Designing a minibinder for a Marinimicrobium nucleotidyltransferase-like protein

A tryptophan stands in the middle of a largely helical site on this target, a nucleotidyltransferase-like protein from Marinimicrobium, among other aromatic rings, leucines and glutamates. Nothing here is measured: every structure and outcome comes from a prediction model.

Target sequence: MTNNDLDRLSAHLANRFPELEICALIGSRARGDAHPDSDWDFAIQWVKAPNDTWSTLTQTETLRLDLANWLSVPAEAIDLVELPTAGLAMRAAVAEEGLPLITRLPWFHFLSRTWRDLEEHYWNDVYAA

Starting binder: SIKKAILEYLKELAERFEKRLPDSKPLKQILKLIEEVEKFDESSDLLIIKFVTREYRKIFGNP

Predicted starting complex, target first:
Amino acid sequence: MTNNDLDRLSAHLANRFPELEICALIGSRARGDAHPDSDWDFAIQWVKAPNDTWSTLTQTETLRLDLANWLSVPAEAIDLVELPTAGLAMRAAVAEEGLPLITRLPWFHFLSRTWRDLEEHYWNDVYAA
Amino acid sequence: SIKKAILEYLKELAERFEKRLPDSKPLKQILKLIEEVEKFDESSDLLIIKFVTREYRKIFGNP
Repeated sequence: MTNNDLDRLSAHLANRFPELEICALIGSRARGDAHPDSDWDFAIQWVKAPNDTWSTLTQTETLRLDLANWLSVPAEAIDLVELPTAGLAMRAAVAEEGLPLITRLPWFHFLSRTWRDLEEHYWNDVYAA
Repeated sequence: SIKKAILEYLKELAERFEKRLPDSKPLKQILKLIEEVEKFDESSDLLIIKFVTREYRKIFGNP
């Protein structure tokens, strides 16, 4: 995927999914070591709303189908990681290797929170020793 | 700017380490990181973020 393709996808997502506050390409496609048949991995975060679980599932599945259509791949080739439920190791990988398609304030808050949690992990190790 | 915000965060981090672990290897690494980030162009947001996160993981390790 070229930089122009990333810019076009970013514009598309901002237009079609105004409640999507984080979307970053991750995994082998972000690292540049993907094969043609590699999955497309994205890390995502929706604007927090008092929605039930069904509404959240609908948003994520709609996004999956939209990305699959945009990329001309089967829906099964799209893997979505929801950052609010991801563990620290996954969050750290996203922060380091992720290519953000939406560069608004929530992305920077995610980075800060992840960096802060990495520091807290360090302090726990130091005090446990 | 993003560079300015990151530098502010790193300087506060250095203060926390100075209070708890003065003269420590992590403190020296954090101070070096601040020096390196100051060299980036202010328009290089993605590059700064990737660099800082990579160096942060070197200092603090993986969970």

The binder has 63 residues, so any higher residue number belongs to the target. It faces the site mainly with helices 1 and 3. Each step makes replacements in the current lead, the best design so far, and is compared with it.

Step 1. Q: What happens when the starting binder takes Y9S, K50R and R54K?

A: It is less likely to bind, by the model, and the start remains the current lead. Tyr9 in helix 1 originally rests on the target's Trp115, while Lys50 and Arg54 in helix 3 lie by Glu96. The variant cannot be placed reliably. Both helix 3 replacements keep their charge, so the lost ring is a plausible but unisolated cause.

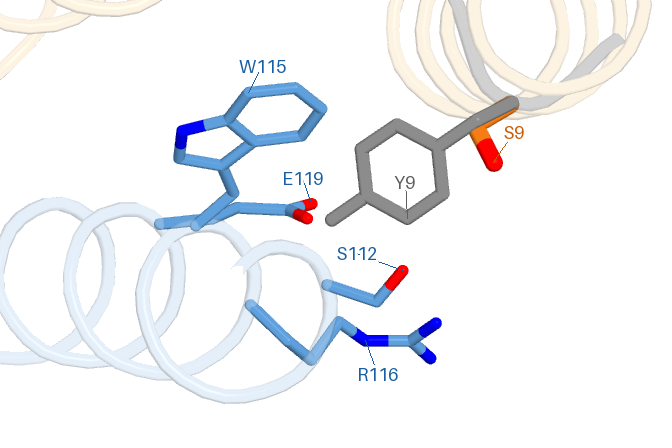
Y9S laid onto the earlier pose near Trp115 and Glu119, with the old side chain gray, the new one orange and target residues blue. The close-ups each come from a single predicted structure, whose polar contacts are dashed; the text goes by what most predictions agree on, which may be fewer bonds.

Step 2. Q: How do F17W, R20L and I49L fare together?

A: The model rates binding more likely, and all three enter the current lead. In helix 1, Trp17 keeps phenylalanine's contacts with the target's Tyr122 and Trp123, reaches Tyr127 and hydrogen-bonds to Glu119, which a phenylalanine ring cannot do. Leu20 stays against Trp123. In helix 3, Leu49 adds Phe108 and Trp115 to isoleucine's contact with Leu111. Broader packing may explain the gain, but no single replacement can claim it.

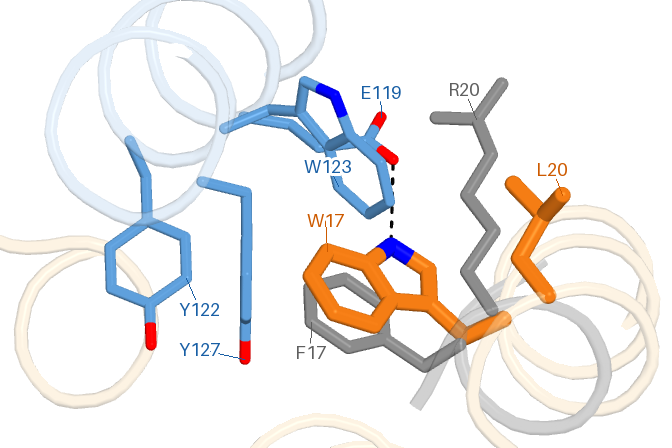
F17W and R20L beside the target's Glu119, Tyr122, Trp123 and Tyr127.

Step 3. Q: What does Y56W do in helix 3?

A: It makes predicted binding less likely and is dropped. Like tyrosine, Trp56 touches the target's Trp115 and Leu118 and hydrogen-bonds to the Trp115 backbone. However, it leaves Glu119, and the binder's Arg16 loses its salt bridge to that glutamate. The larger ring may fit this space less well.

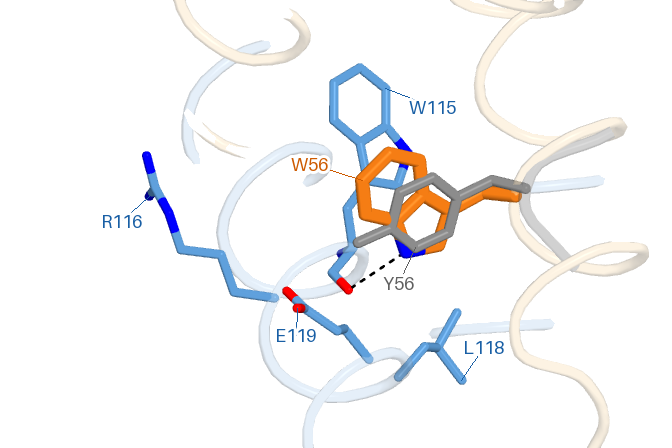
Y56W with the target's Trp115, Leu118 and Glu119.

Step 4. Q: What follows from I59V and F60G, at the end of helix 3?

A: Binding becomes far less likely in the model, so the current lead stands. Ile59 only grazes the target's Tyr122, whereas Phe60 lies against both Glu119 and Tyr122. No dependable pose emerges for the variant. Glycine removes the ring and tends to loosen helices, making it the likelier cause.

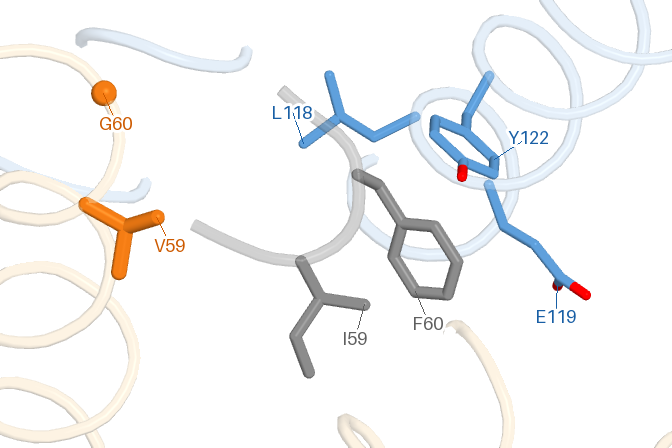
F60G and I59V laid onto the earlier pose by the target's Leu118, Glu119 and Tyr122.

Step 5. Q: And D45E, early in helix 3?

A: This design is more likely to bind, by the model, and becomes the current lead. Neither acid touches the target consistently. Elsewhere, Tyr9 leaves the target's Arg116, and Tyr56 loses its Leu118 contact and its hydrogen bond to the Trp115 backbone. The contacts do not explain the gain, though glutamate generally suits a helix better than aspartate.

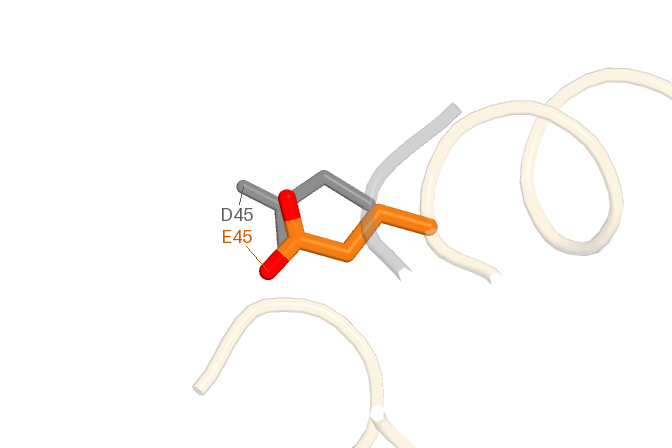
D45E, with no target residue close enough to be drawn.

Step 6. Q: What is the effect of P63Q, at the binder's tail?

A: The predicted chance of binding falls sharply, and proline stays. Pro63 nestles against the target's Leu88, Ala89 and His121, while Gln63 finds no lasting partner. A compact, rigid ring probably suits this mostly nonpolar patch better than a flexible amide.

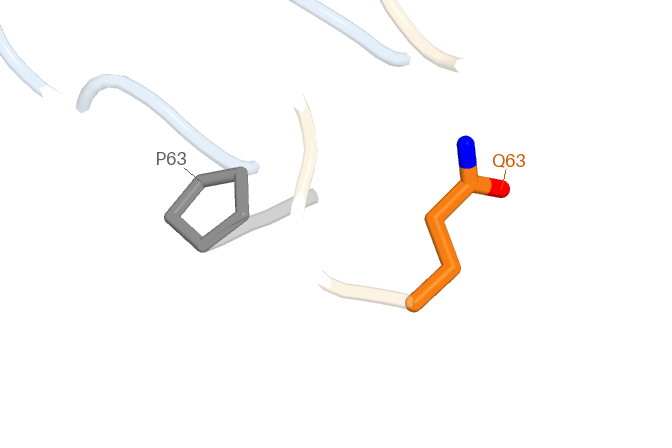
P63Q, with the old binder laid onto the new pose and no target residue near enough to be drawn.

Step 7. Q: How does the model treat R57L with G61E?

A: It finds the variant much less likely to bind, and neither is kept. Arg57 in helix 3 lies on the target's Ala92 and forms a salt bridge with Glu96, while Gly61 in the tail just brushes Leu118. The new pose is uncertain. Removing a positive charge and adding a negative one could both hurt near an acidic surface.

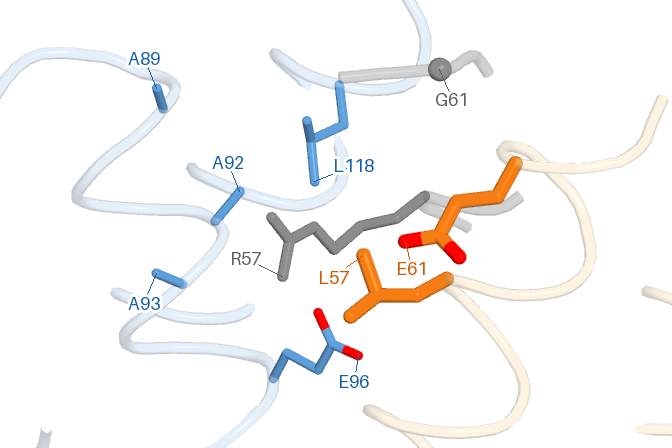
R57L and G61E near the target's Ala92, Glu96 and Leu118.

Step 8. Q: What comes of combining R16K, L20F and F60G?

A: Modelled binding is far less likely, leaving the current lead in place. There, Arg16 pairs with the target's Glu119 despite the like charge of nearby Arg116, Leu20 touches Trp123, and Phe60 covers Leu118, Glu119 and Tyr122. The variant has no trustworthy pose. It shares F60G with step 4, so little can be concluded about the helix 1 replacements.

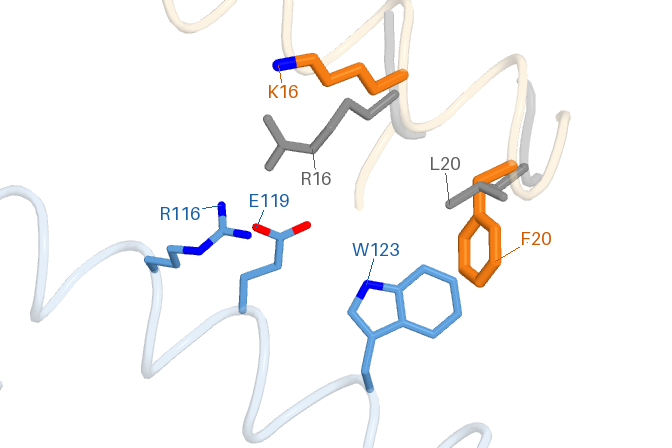
R16K and L20F laid onto the earlier pose near the target's Arg116, Glu119 and Trp123.

Step 9. Q: What about F60L alone?

A: By the model, the binder is far less likely to bind, so Phe60 stays. With leucine replacing the ring over the target's Leu118, Glu119 and Tyr122, no convincing complex appears. Being hydrophobic is evidently insufficient here, and the ring's broad, flat face may be what counts.

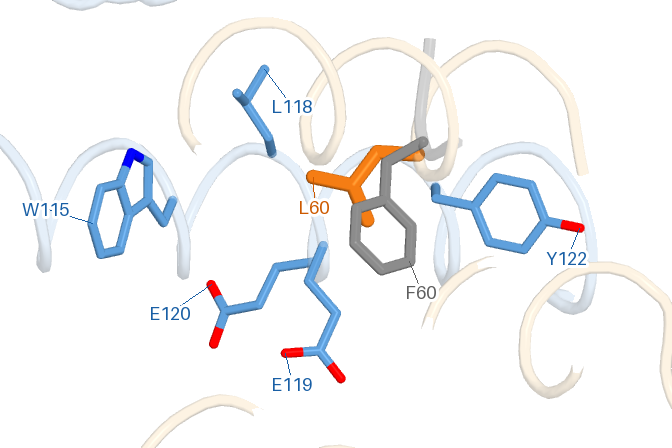
F60L laid onto the earlier pose by the target's Leu118, Glu119 and Tyr122.

Step 10. Q: Where do I2L, R54A and N62Y take the design?

A: They leave it much less likely to bind in the prediction, and all are discarded. In the current lead, Ile2 in helix 1 touches the target's Phe108, Arg54 rests on Glu96, and Asn62 in the tail skims His121. The variant's placement is unreliable, so reshaped packing, lost charge and added bulk cannot be told apart as causes.

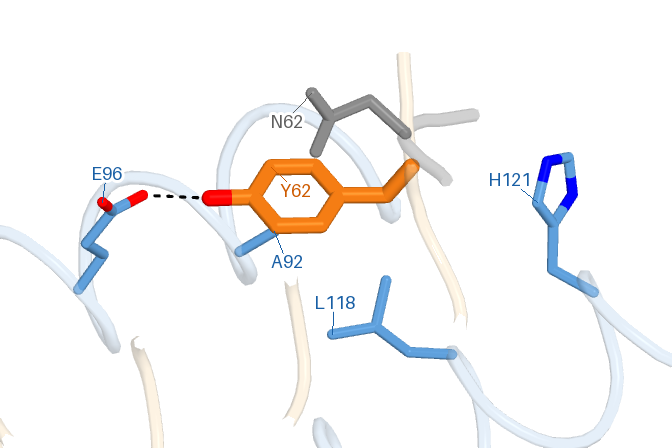
N62Y near the target's Leu118 and His121.

Step 11. Q: What do I6T and L20R do in helix 1?

A: Together they make binding far more likely, by the model, giving a new current lead. Thr6 touches the target's Trp115 as isoleucine does. Arg20, the starting residue restored, keeps the Trp123 contact and adds a salt bridge to Glu119, so its long stem and charged tip both find partners. Ala5 reaches Phe108, and Tyr9 and Tyr56 hydrogen-bond to the target's backbone, although Phe60 leaves Leu118 and Pro63 leaves His121. Neither replacement is tested alone.

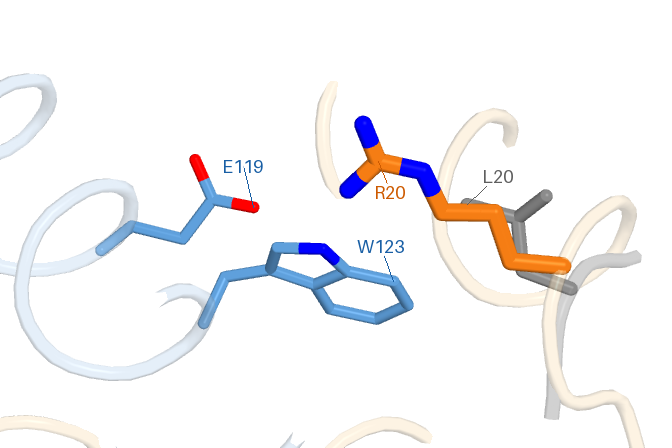
L20R beside the target's Glu119 and Trp123.

Step 12. Q: How do W17Y, L21S and L49F compare?

A: The model judges this variant less likely to bind, and it is set aside. Tyr17 hydrogen-bonds to the target's Glu119 and Trp123 but loses Tyr122 and Tyr127. In the loop after helix 1, Ser21 gives up leucine's contacts with Trp123 and Tyr127. Phe49 trades Trp115 for Trp107, and Arg20 loses both its partners. Thinner coverage of the aromatic cluster may be the cost.

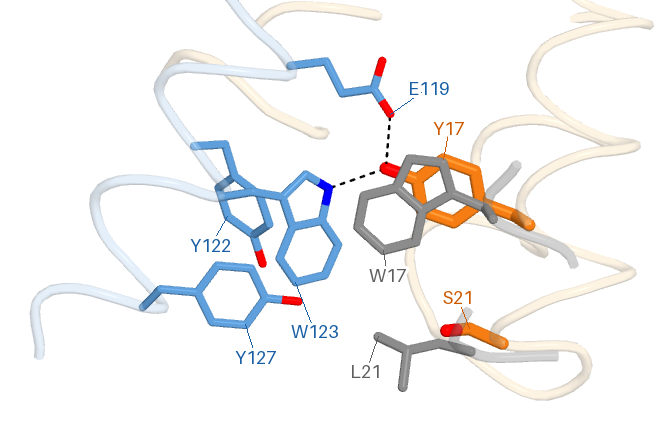
W17Y and L21S with the target's Glu119, Tyr122, Trp123 and Tyr127.

Step 13. Q: What results from R20G, R54L and F60L?

A: The modelled likelihood of binding drops steeply, and nothing is carried forward. Gly20 loses arginine's hold on the target's Glu119 and Trp123. Position 54 only grazes Glu96 either way. Leu60 keeps Tyr122 but exchanges Glu119 for Leu118. Step 9 suggests that F60L could account for much of the drop.

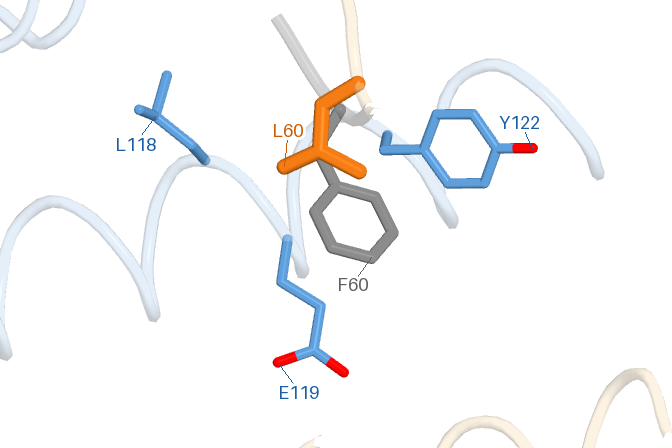
F60L against the target's Leu118, Glu119 and Tyr122.

Step 14. Q: What if L49S is paired with P63Q?

A: Binding is predicted to be less likely, so the current lead holds. Ser49 retains the target's Leu111 but not Phe108 or Trp115. Thr53 gains a hydrogen bond to the Ala95 backbone, and Arg20 loses its salt bridge. This time neither proline nor glutamine at 63 has a steady contact, so the packing argument from step 6 does not carry over.

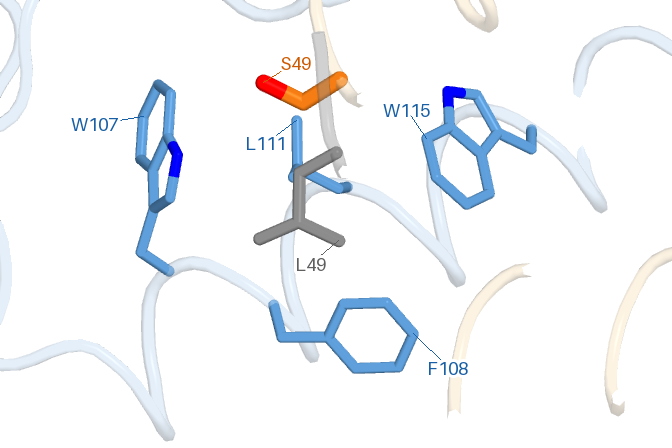
L49S near the target's Phe108, Leu111 and Trp115.

Step 15. Q: How does the binder respond to R20E and R57K?

A: It becomes far less likely to bind, by the model, and both arginines stay. Glu20 still touches the target's Trp123, but puts a like charge in place of the salt bridge to Glu119. Lys57 keeps the Glu96 salt bridge but loses arginine's packing and backbone hydrogen bond at Ala92. Either change could contribute.

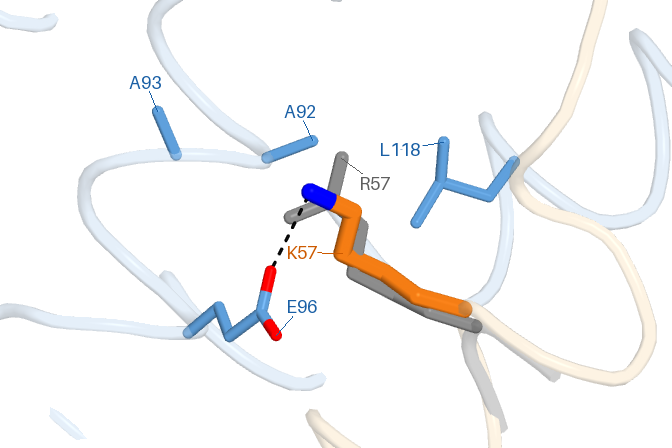
R57K beside the target's Ala92 and Glu96.

Step 16. Q: What is the outcome of I2M, L49S and Y56M?

A: The model makes this design more likely to bind, and it becomes the current lead. Met2 keeps the target's Phe108 and also reaches Leu111. Ser49 again touches only Leu111. Met56 keeps Trp115 but gives up Leu118, Glu119 and tyrosine's backbone hydrogen bond. Elsewhere, Tyr9 gains Ser112, Lys50 gains Glu96 and Thr53 bonds to the Ala95 backbone, while the Tyr127 contacts and Arg20's salt bridge disappear. Flexible methionines may let the helices settle differently, but the contacts give no clear explanation.

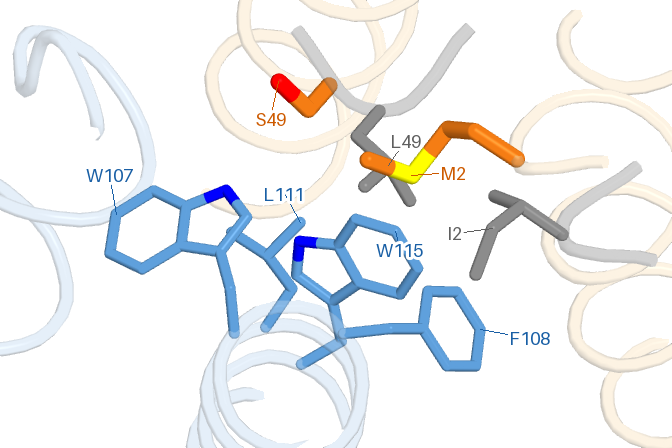
L49S and I2M with the target's Phe108, Leu111 and Trp115.

Step 17. Q: What does F60I bring?

A: Predicted binding is far less likely, and the replacement is dropped. Ile60 touches the same target residues as phenylalanine: Leu118, Glu119 and Tyr122. Yet Trp17 loses its hydrogen bond to Glu119, and Tyr9 leaves Ser112 and shifts its backbone hydrogen bond from Arg116 to Trp115. The smaller, branched side chain may seat the whole binder differently.

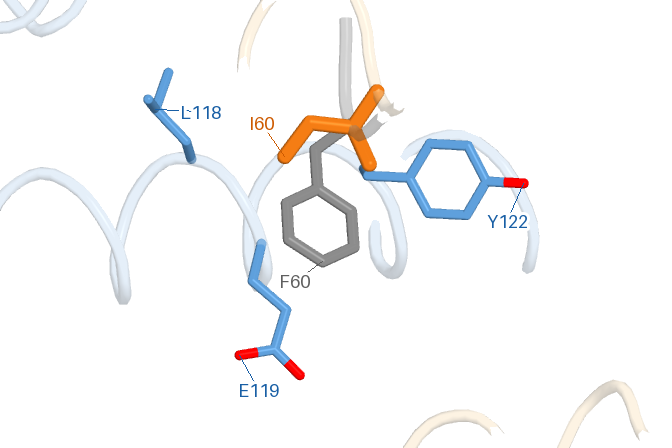
F60I with the target's Leu118, Glu119 and Tyr122.

The best design overall comes from step 16 and carries I2M, I6T, F17W, D45E, I49S and Y56M relative to the start. By the model it is far more likely to bind than the start, and its interface is predicted with confidence.

Final binder: SMKKATLEYLKELAERWEKRLPDSKPLKQILKLIEEVEKFDESSELLISKFVTREMRKIFGNP

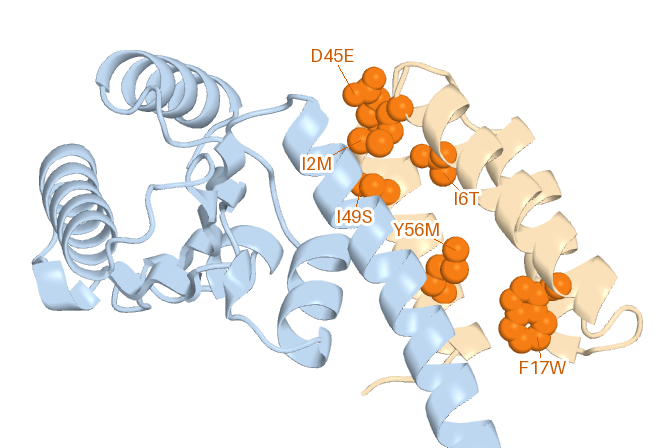
The final complex, with the target pale blue, the binder pale orange and side chains that differ from the start as orange spheres.

What the predictions favor most clearly is phenylalanine at binder position 60, against the target's Leu118, Glu119 and Tyr122. Every variant with glycine, leucine or isoleucine there fares far worse. They also favor Pro63 over glutamine by Leu88 and Ala89, and glutamate over aspartate at 45, away from the interface.

The remaining preferences rest mostly on combined replacements. The favored designs surround the target's Trp115 with Thr6, Tyr9, Val52, Thr53 and methionine or tyrosine at 56, where tryptophan is best avoided. They set Trp17 and Leu21 against the aromatic cluster around Trp123, and a nonpolar residue at 2 against Phe108, while position 49 can be small. Finally, they meet the target's acids with positive charge: Arg54 and Arg57 at Glu96, and Arg16 and Arg20 near Glu119. Removing or reversing those charges appears risky, even though one salt bridge can be lost in a design the model prefers.